The starting design is a 72-residue minibinder against a response regulator transcription factor from Pseudomonadota, possibly represented here by a single domain.

Target sequence: MTCLICVVDDDASFRSAITSLLHSIGYTVAAFGSAEEFLDSGRVADTACLISDVQMSGMNGFELQTRLRENGQQLPIIFVAASPGEKAREQAVRSGALAFLGKPFSEDKLMSLLDQVDRDLRSG

Starting sequence: SSRYAPLADRAVAELPGGYFVRHIDYILWYLETLADQRAAERGAPLTYEEVRAVARELLEEYDRKARARRAQ

Backbone model:
């Protein structure tokens, strides 16, 4: 099974960095500059895990999660944020996201989370 | 994009190379993001020397981890 990781962030440097990292460890990656672009991509149903920035213009990361759930999509989400406040962390916990990571985050933490996703897909 | 991206590029170019070839975009993103965070926390921009010091620590740590993974 090919594991597709989707990345949503309006920062091109972040998208490039994460795509390069995840490719190097064997994941398939599709990166998008906005939540709307991801939703319109045709890749939602194939996404094993979504890495989404919380603060974006237009639809933010939490709104994206809500939209996915309204459309019947229950995929694991890792939220990321450059300046995470306690309110945003609390919202991420209530949302049931897989994790909430402050930027910059360690490669090891990301790999551990995605390894968990990969193992869950094989078991399920 | 970070104001530290040119300084990060310079720091990585001036330090020993080869350790992170296939991860260079991630290392540059990490470094510039960390520099932004540290500047914000102290309320003043970092100097190039400070960015270079962070870059050295990061590259050495990443290289150490990569060597440990290969040894297993």
């Amino acid at each position: 099974m090919t594991c597709l990781i989707c990345v949503v962030d309006d920062d091109a440097s972040f998208r490039s960095a994460i795509t390069s990292l995840l490719h190097s460890i064997g994941y398939t990656v599709a990166a998008f500059g906005s939540a709307e672009e991801f939703l319109d991509s045709g890749r939602v149903a194939d996404t094993a895990c979504l890495i989404s920035d919380v603060q974006m213009s237009g639809m933010n990361g939490f709104e994206l999660q809500t939209r996915l759930r309204e459309n019947g999509q229950q995929l694991p989400i890792i939220f990321v944020a450059a300046s995470p406040g306690e309110k945003a962390r609390e919202q991420a916990v209530r949302s049931g996201a897989l994790a909430f990571l402050g930027k910059p985050f360690s490669e090891d933490k990301l790999m551990s989370l995605l390894d968990q996703v990969d193992r869950d897909l094989r078991s399920g | 994009s970070s104001r530290y991206a040119p300084l990060a590029d310079r720091a990585v170019a001036e330090l020993p190379g080869g350790y992170f070839v296939r991860h260079i975009d991630y290392i540059l993103w990490y470094l510039e993001t960390l520099a932004d965070q540290r500047a914000a926390e102290r309320g003043a921009p970092l100097t190039y020397e400070e960015v270079r010091a962070v870059a050295r620590e990061l590259l050495e740590e990443y290289d150490r981890k990569a060597r440990a993974r290969r040894a297993q």

All structures are predicted, and each effect on binding is a computational judgement of the modelled interface rather than a measurement. Residues belong to the binder unless marked as the target's.

The binder's second helix lies across a largely nonpolar surface. Tyr26 rests on target Ile18, Leu21 and Glu107, Trp29 spans from target Ser13, Phe14 and Ala17 to the target's Lys103–Phe105 loop, and Tyr30, Thr33 and Leu34 gather around target Pro104. His23, in a loop, hydrogen-bonds to target Ser24. From the third helix, Tyr62 hydrogen-bonds to target Glu107, while Lys65 and Arg69 form salt bridges with target Asp108.

## Candidate 1

W29M makes predicted binding much weaker than that of the starting design, which remains the incumbent. The variant cannot be placed reliably on the target. A flexible methionine probably cannot replace the broad indole ring that bridges the target's helix and loop.

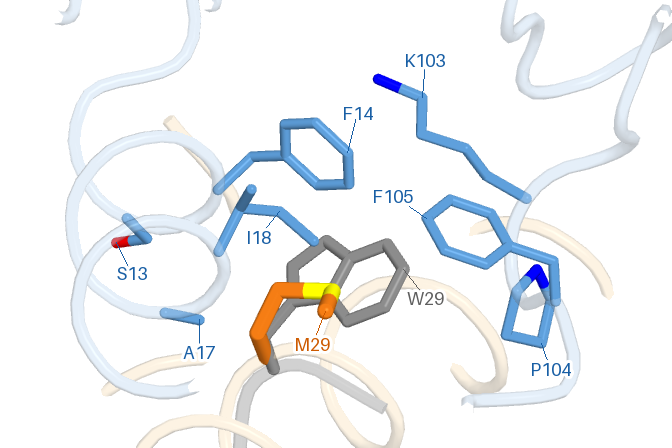
W29M beside target Phe14, Ala17 and Pro104, with the old side chain gray, the new one orange and target residues blue. Dashes in these pictures mark polar contacts in a single prediction; the text follows the consensus of the predictions, so the two can differ.

## Candidate 2

With Y26W, predicted binding is stronger, and this candidate becomes the incumbent. Tryptophan gives up tyrosine's hydrogen bonds to the backbone of target Phe105 and Glu107 but extends its packing to target Phe14, Ala17 and Phe105. Covering more nonpolar surface appears to outweigh the polar losses, which include Glu32's bond to target Ser13 and Arg69's salt bridge.

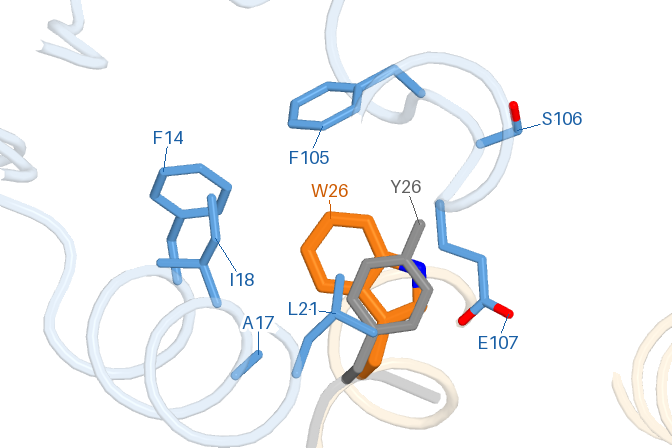
Y26W among target Phe14, Ala17, Ile18, Leu21 and Phe105.

## Candidate 3

T33Y weakens predicted binding sharply and is dropped. Threonine fits against target Lys103 and Pro104, whereas the tyrosine variant has no dependable binding mode. There may be too little room beside this loop for a ring.

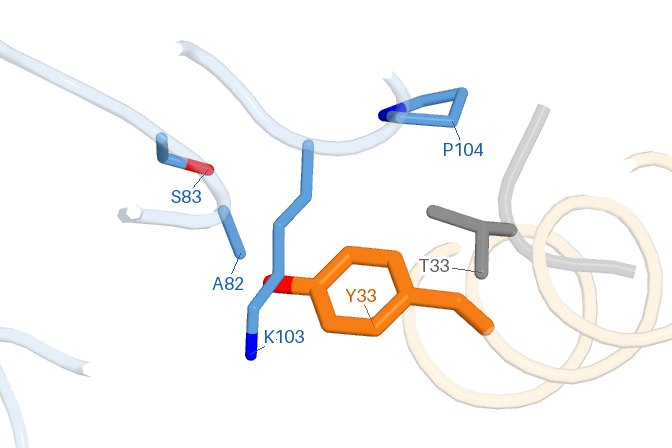
T33Y near target Ala82, Lys103 and Pro104.

## Candidate 4

Predicted binding is stronger with H23N/L34M, and both substitutions carry forward. Asparagine keeps histidine's contacts with target Leu21 and Ser24, but trades a hydrogen bond to target Glu107 for bonds to the side chain and backbone of target Ser20. Neighbouring Arg22 now pairs with target Glu107 and lies against target Met111. Met34 only grazes target Pro104, where leucine had packed. This comparison alone cannot apportion the gain.

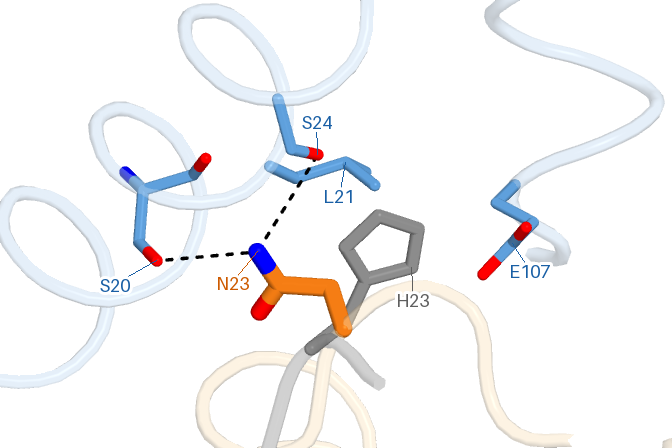
H23N beside target Ser20, Leu21, Ser24 and Glu107.

## Candidate 5

The reversion N23H gives much weaker predicted binding, so Asn23 stays. Histidine still reaches target Leu21 and Ser24, but the hydrogen bonds from positions 23 and 25 to target Ser20 vanish, as does Arg22's packing. With Met34 held constant, this points to asparagine as the source of the preceding gain, plausibly because its compact amide suits the target's serines.

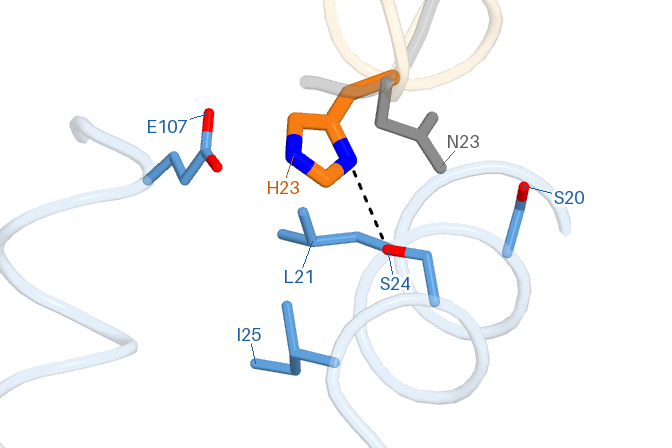
N23H with target Ser20, Leu21 and Ser24.

## Candidate 6

N23H/D25E is set aside with far weaker predicted binding. Histidine only brushes the target, and Arg22 loses both its packing and its salt bridge. Glu25, on the second helix, hydrogen-bonds to target Ser16 instead of target Ser20. The histidine alone could account for the decline.

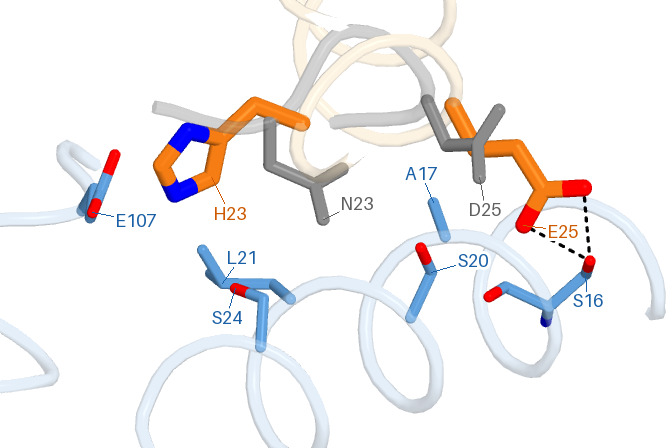
N23H/D25E alongside target Ser16, Ser20, Leu21 and Ser24.

## Candidate 7

D25E by itself leaves predicted binding essentially unchanged, and the incumbent keeps Asp25. The longer side chain moves its hydrogen bond from target Ser20 to target Ser16 while lying against target Ala17 and Ser20. The exchange seems even, which further implicates histidine in the previous candidate.

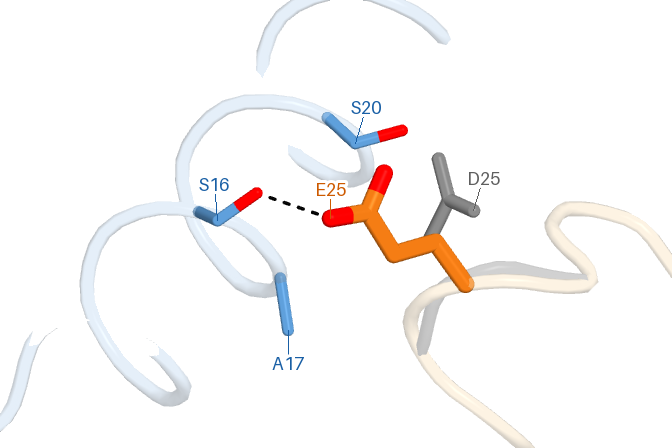
D25E beside target Ser16, Ala17 and Ser20.

## Candidate 8

For N23H/R69Y, predicted binding is much weaker, and neither substitution is kept. Histidine retains only the packing on target Leu21, and Arg22 again disengages. Tyr69 finds no lasting contact to replace arginine's salt bridge with target Asp108, present in the incumbent, although its own cost cannot be separated from histidine's.

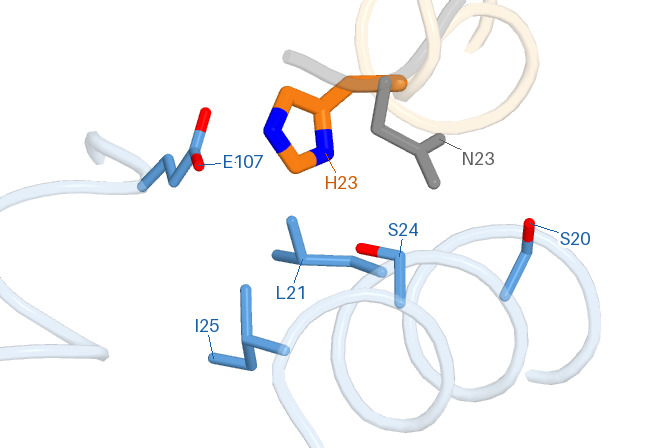
N23H near target Ser20, Leu21, Ser24 and Glu107.

## Candidate 9

W26M/Y30V greatly weakens predicted binding, leaving the incumbent in place. No reliable complex emerges once both rings are gone: Trp26 from the patch around target Ile18 and Leu21, and Tyr30 from target Pro104 and Phe105. Lost nonpolar coverage is a likely cause, but either substitution could be responsible.

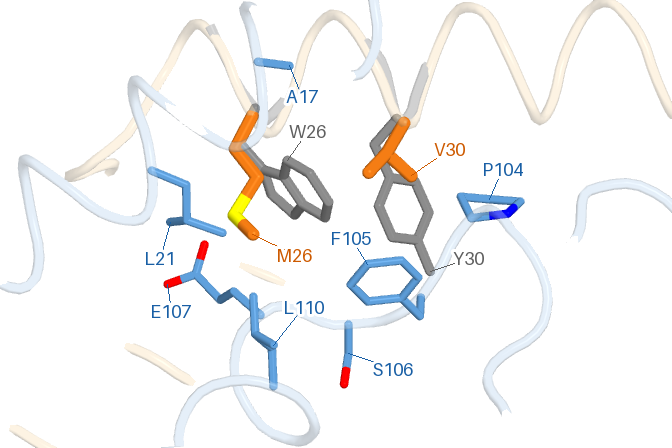
W26M/Y30V overlaid on the earlier design's pose, with target Ala17, Leu21, Pro104 and Phe105.

## Candidate 10

Predicted binding is far weaker with R22Y/Q37S, which is discarded. Neither new residue holds a steady contact. Tyrosine lacks the charge that pairs arginine with target Glu107, and serine, on the second helix, is probably too short for glutamine's hydrogen bond to the backbone of target Lys103. Their separate contributions are unresolved.

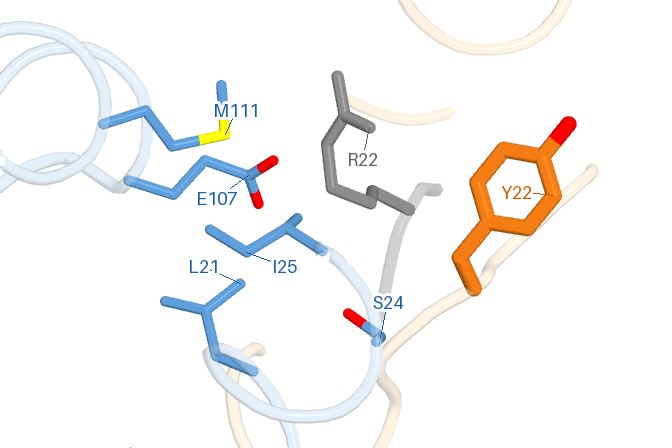
R22Y near target Leu21, Glu107 and Met111.

## Candidate 11

R69K makes little difference to predicted binding, and Arg69 is retained. Lysine loses the salt bridge to target Asp108 and merely skims target Met111. That bridge may add little here, perhaps because Lys65 also pairs with the same aspartate.

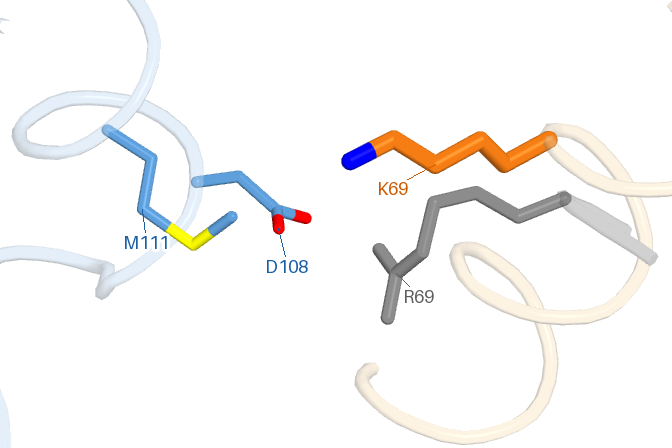
R69K beside target Asp108 and Met111.

## Candidate 12

With Y30F, predicted binding is about the same, so the incumbent stands. Phenylalanine rests on target Pro104 and Phe105 just as tyrosine does, suggesting that the hydroxyl is dispensable.

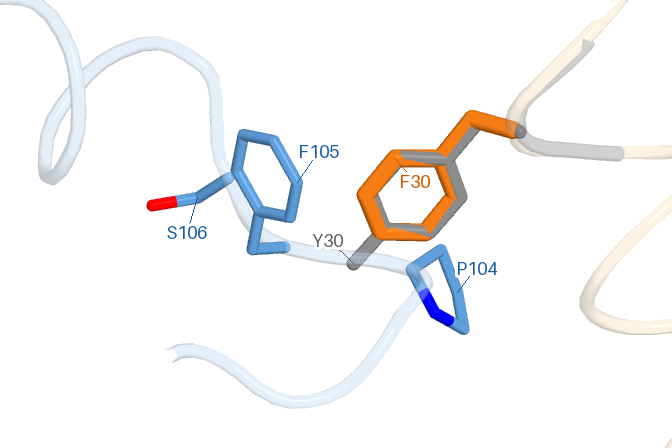
Y30F beside target Pro104, Phe105 and Ser106.

## Candidate 13

W29F yields much weaker predicted binding and is not adopted. The smaller ring still meets target Ser13, Phe14 and Ala17 but no longer reaches target Lys103 and Pro104. Aromatic character alone is apparently insufficient without the span to touch both helix and loop.

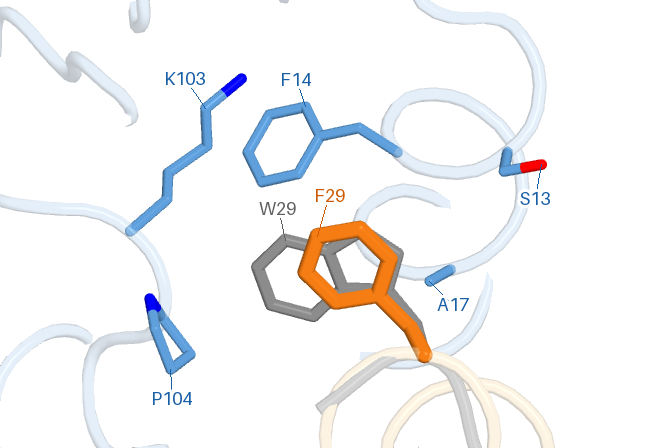
W29F with target Ser13, Phe14, Ala17, Lys103 and Pro104.

## Candidate 14

Under W29I, predicted binding is again far weaker, and Trp29 stays. The variant's placement is uncertain, so its contacts cannot be read. Isoleucine is hydrophobic but, like methionine and phenylalanine, presumably covers too little of the site.

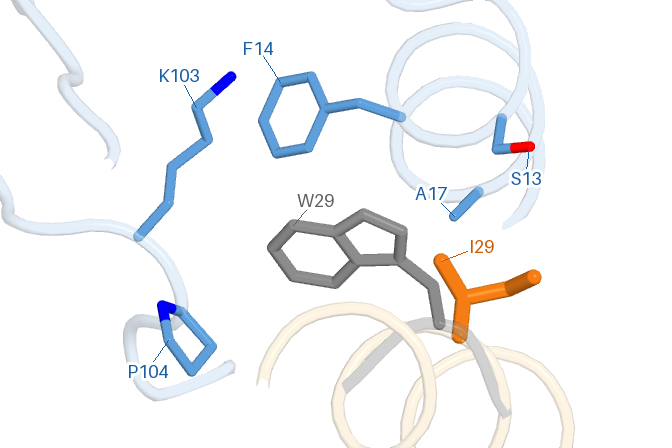
W29I near target Phe14, Ala17 and Pro104.

## Candidate 15

Y30H/E32T produces stronger predicted binding and becomes the incumbent. Histidine remains on target Pro104 but leaves target Phe105, and Trp29 loses contact with target Ser13. Position 32, also on the second helix, has no persistent target contact before or after. The contacts do not explain the gain, and neither substitution can be credited alone.

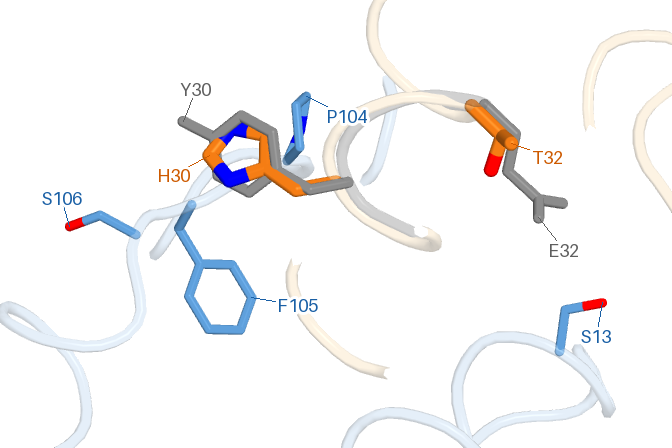
Y30H/E32T with target Ser13, Pro104 and Phe105.

## Candidate 16

R22I leaves predicted binding much weaker and is rejected. Arginine offers a positive charge to target Glu107 and a long chain to target Met111, whereas the isoleucine variant settles into no convincing arrangement. A short, uncharged side chain probably cannot fill this dual role, consistent with the earlier tyrosine's lack of contact.

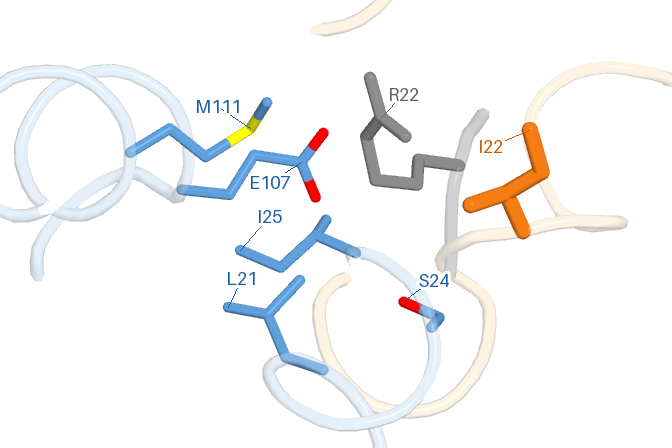
R22I overlaid on the earlier design's pose, near target Leu21, Glu107 and Met111.

## Candidate 17

K65T strengthens predicted binding and is carried forward. Threonine still touches target Asp108 but gives up lysine's salt bridge. Arg69 gains hydrogen bonds to target Ser112 and the backbone of target Asp108, along with packing on target Met111. Shortening residue 65 may let the arginine settle more fully against this target helix.

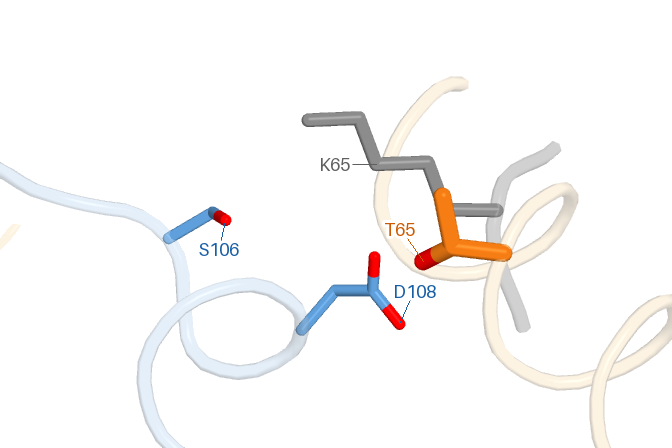
K65T beside target Ser106 and Asp108.

## Final design

Candidate 17 is the best overall, carrying H23N/Y26W/Y30H/E32T/L34M/K65T. Its interface is confidently modelled, and its predicted binding is much stronger than the starting design's.

Final sequence: SSRYAPLADRAVAELPGGYFVRNIDWILWHLTTMADQRAAERGAPLTYEEVRAVARELLEEYDRTARARRAQ

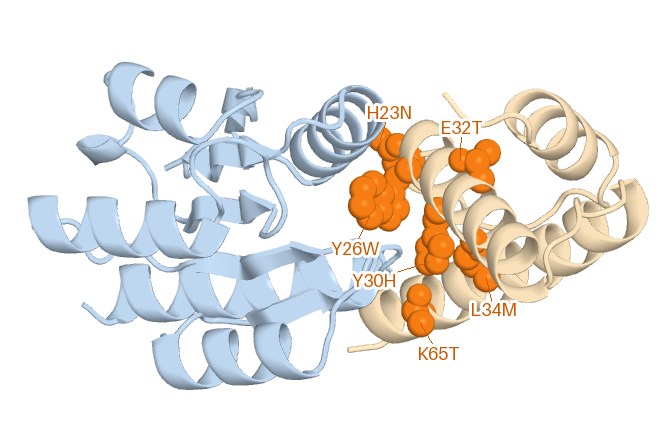
The final complex, with the target pale blue, the binder pale orange and side chains that differ from the start as orange spheres.

The predictions favor two tryptophans at the core of the interface: Trp26 over target Phe14, Ala17, Ile18, Leu21 and Phe105, and Trp29 reaching from target Phe14 to the loop at target Lys103 and Pro104. Beside them, they favor a compact amide at position 23 for target Ser20 and Ser24, and a long cationic side chain at 22 for target Glu107 and Met111. On the third helix, a small threonine at 65 is preferred alongside Arg69, which in the final model pairs with target Asp108 and Asp115.

Position 25 accepts either acidic residue, and position 30 accommodates tyrosine, phenylalanine or, together with Thr32, histidine. The predictions argue against shrinking Trp29, removing the rings at 26 and 30 together, restoring histidine at 23, removing the charge at 22, or placing a bulky ring at 33.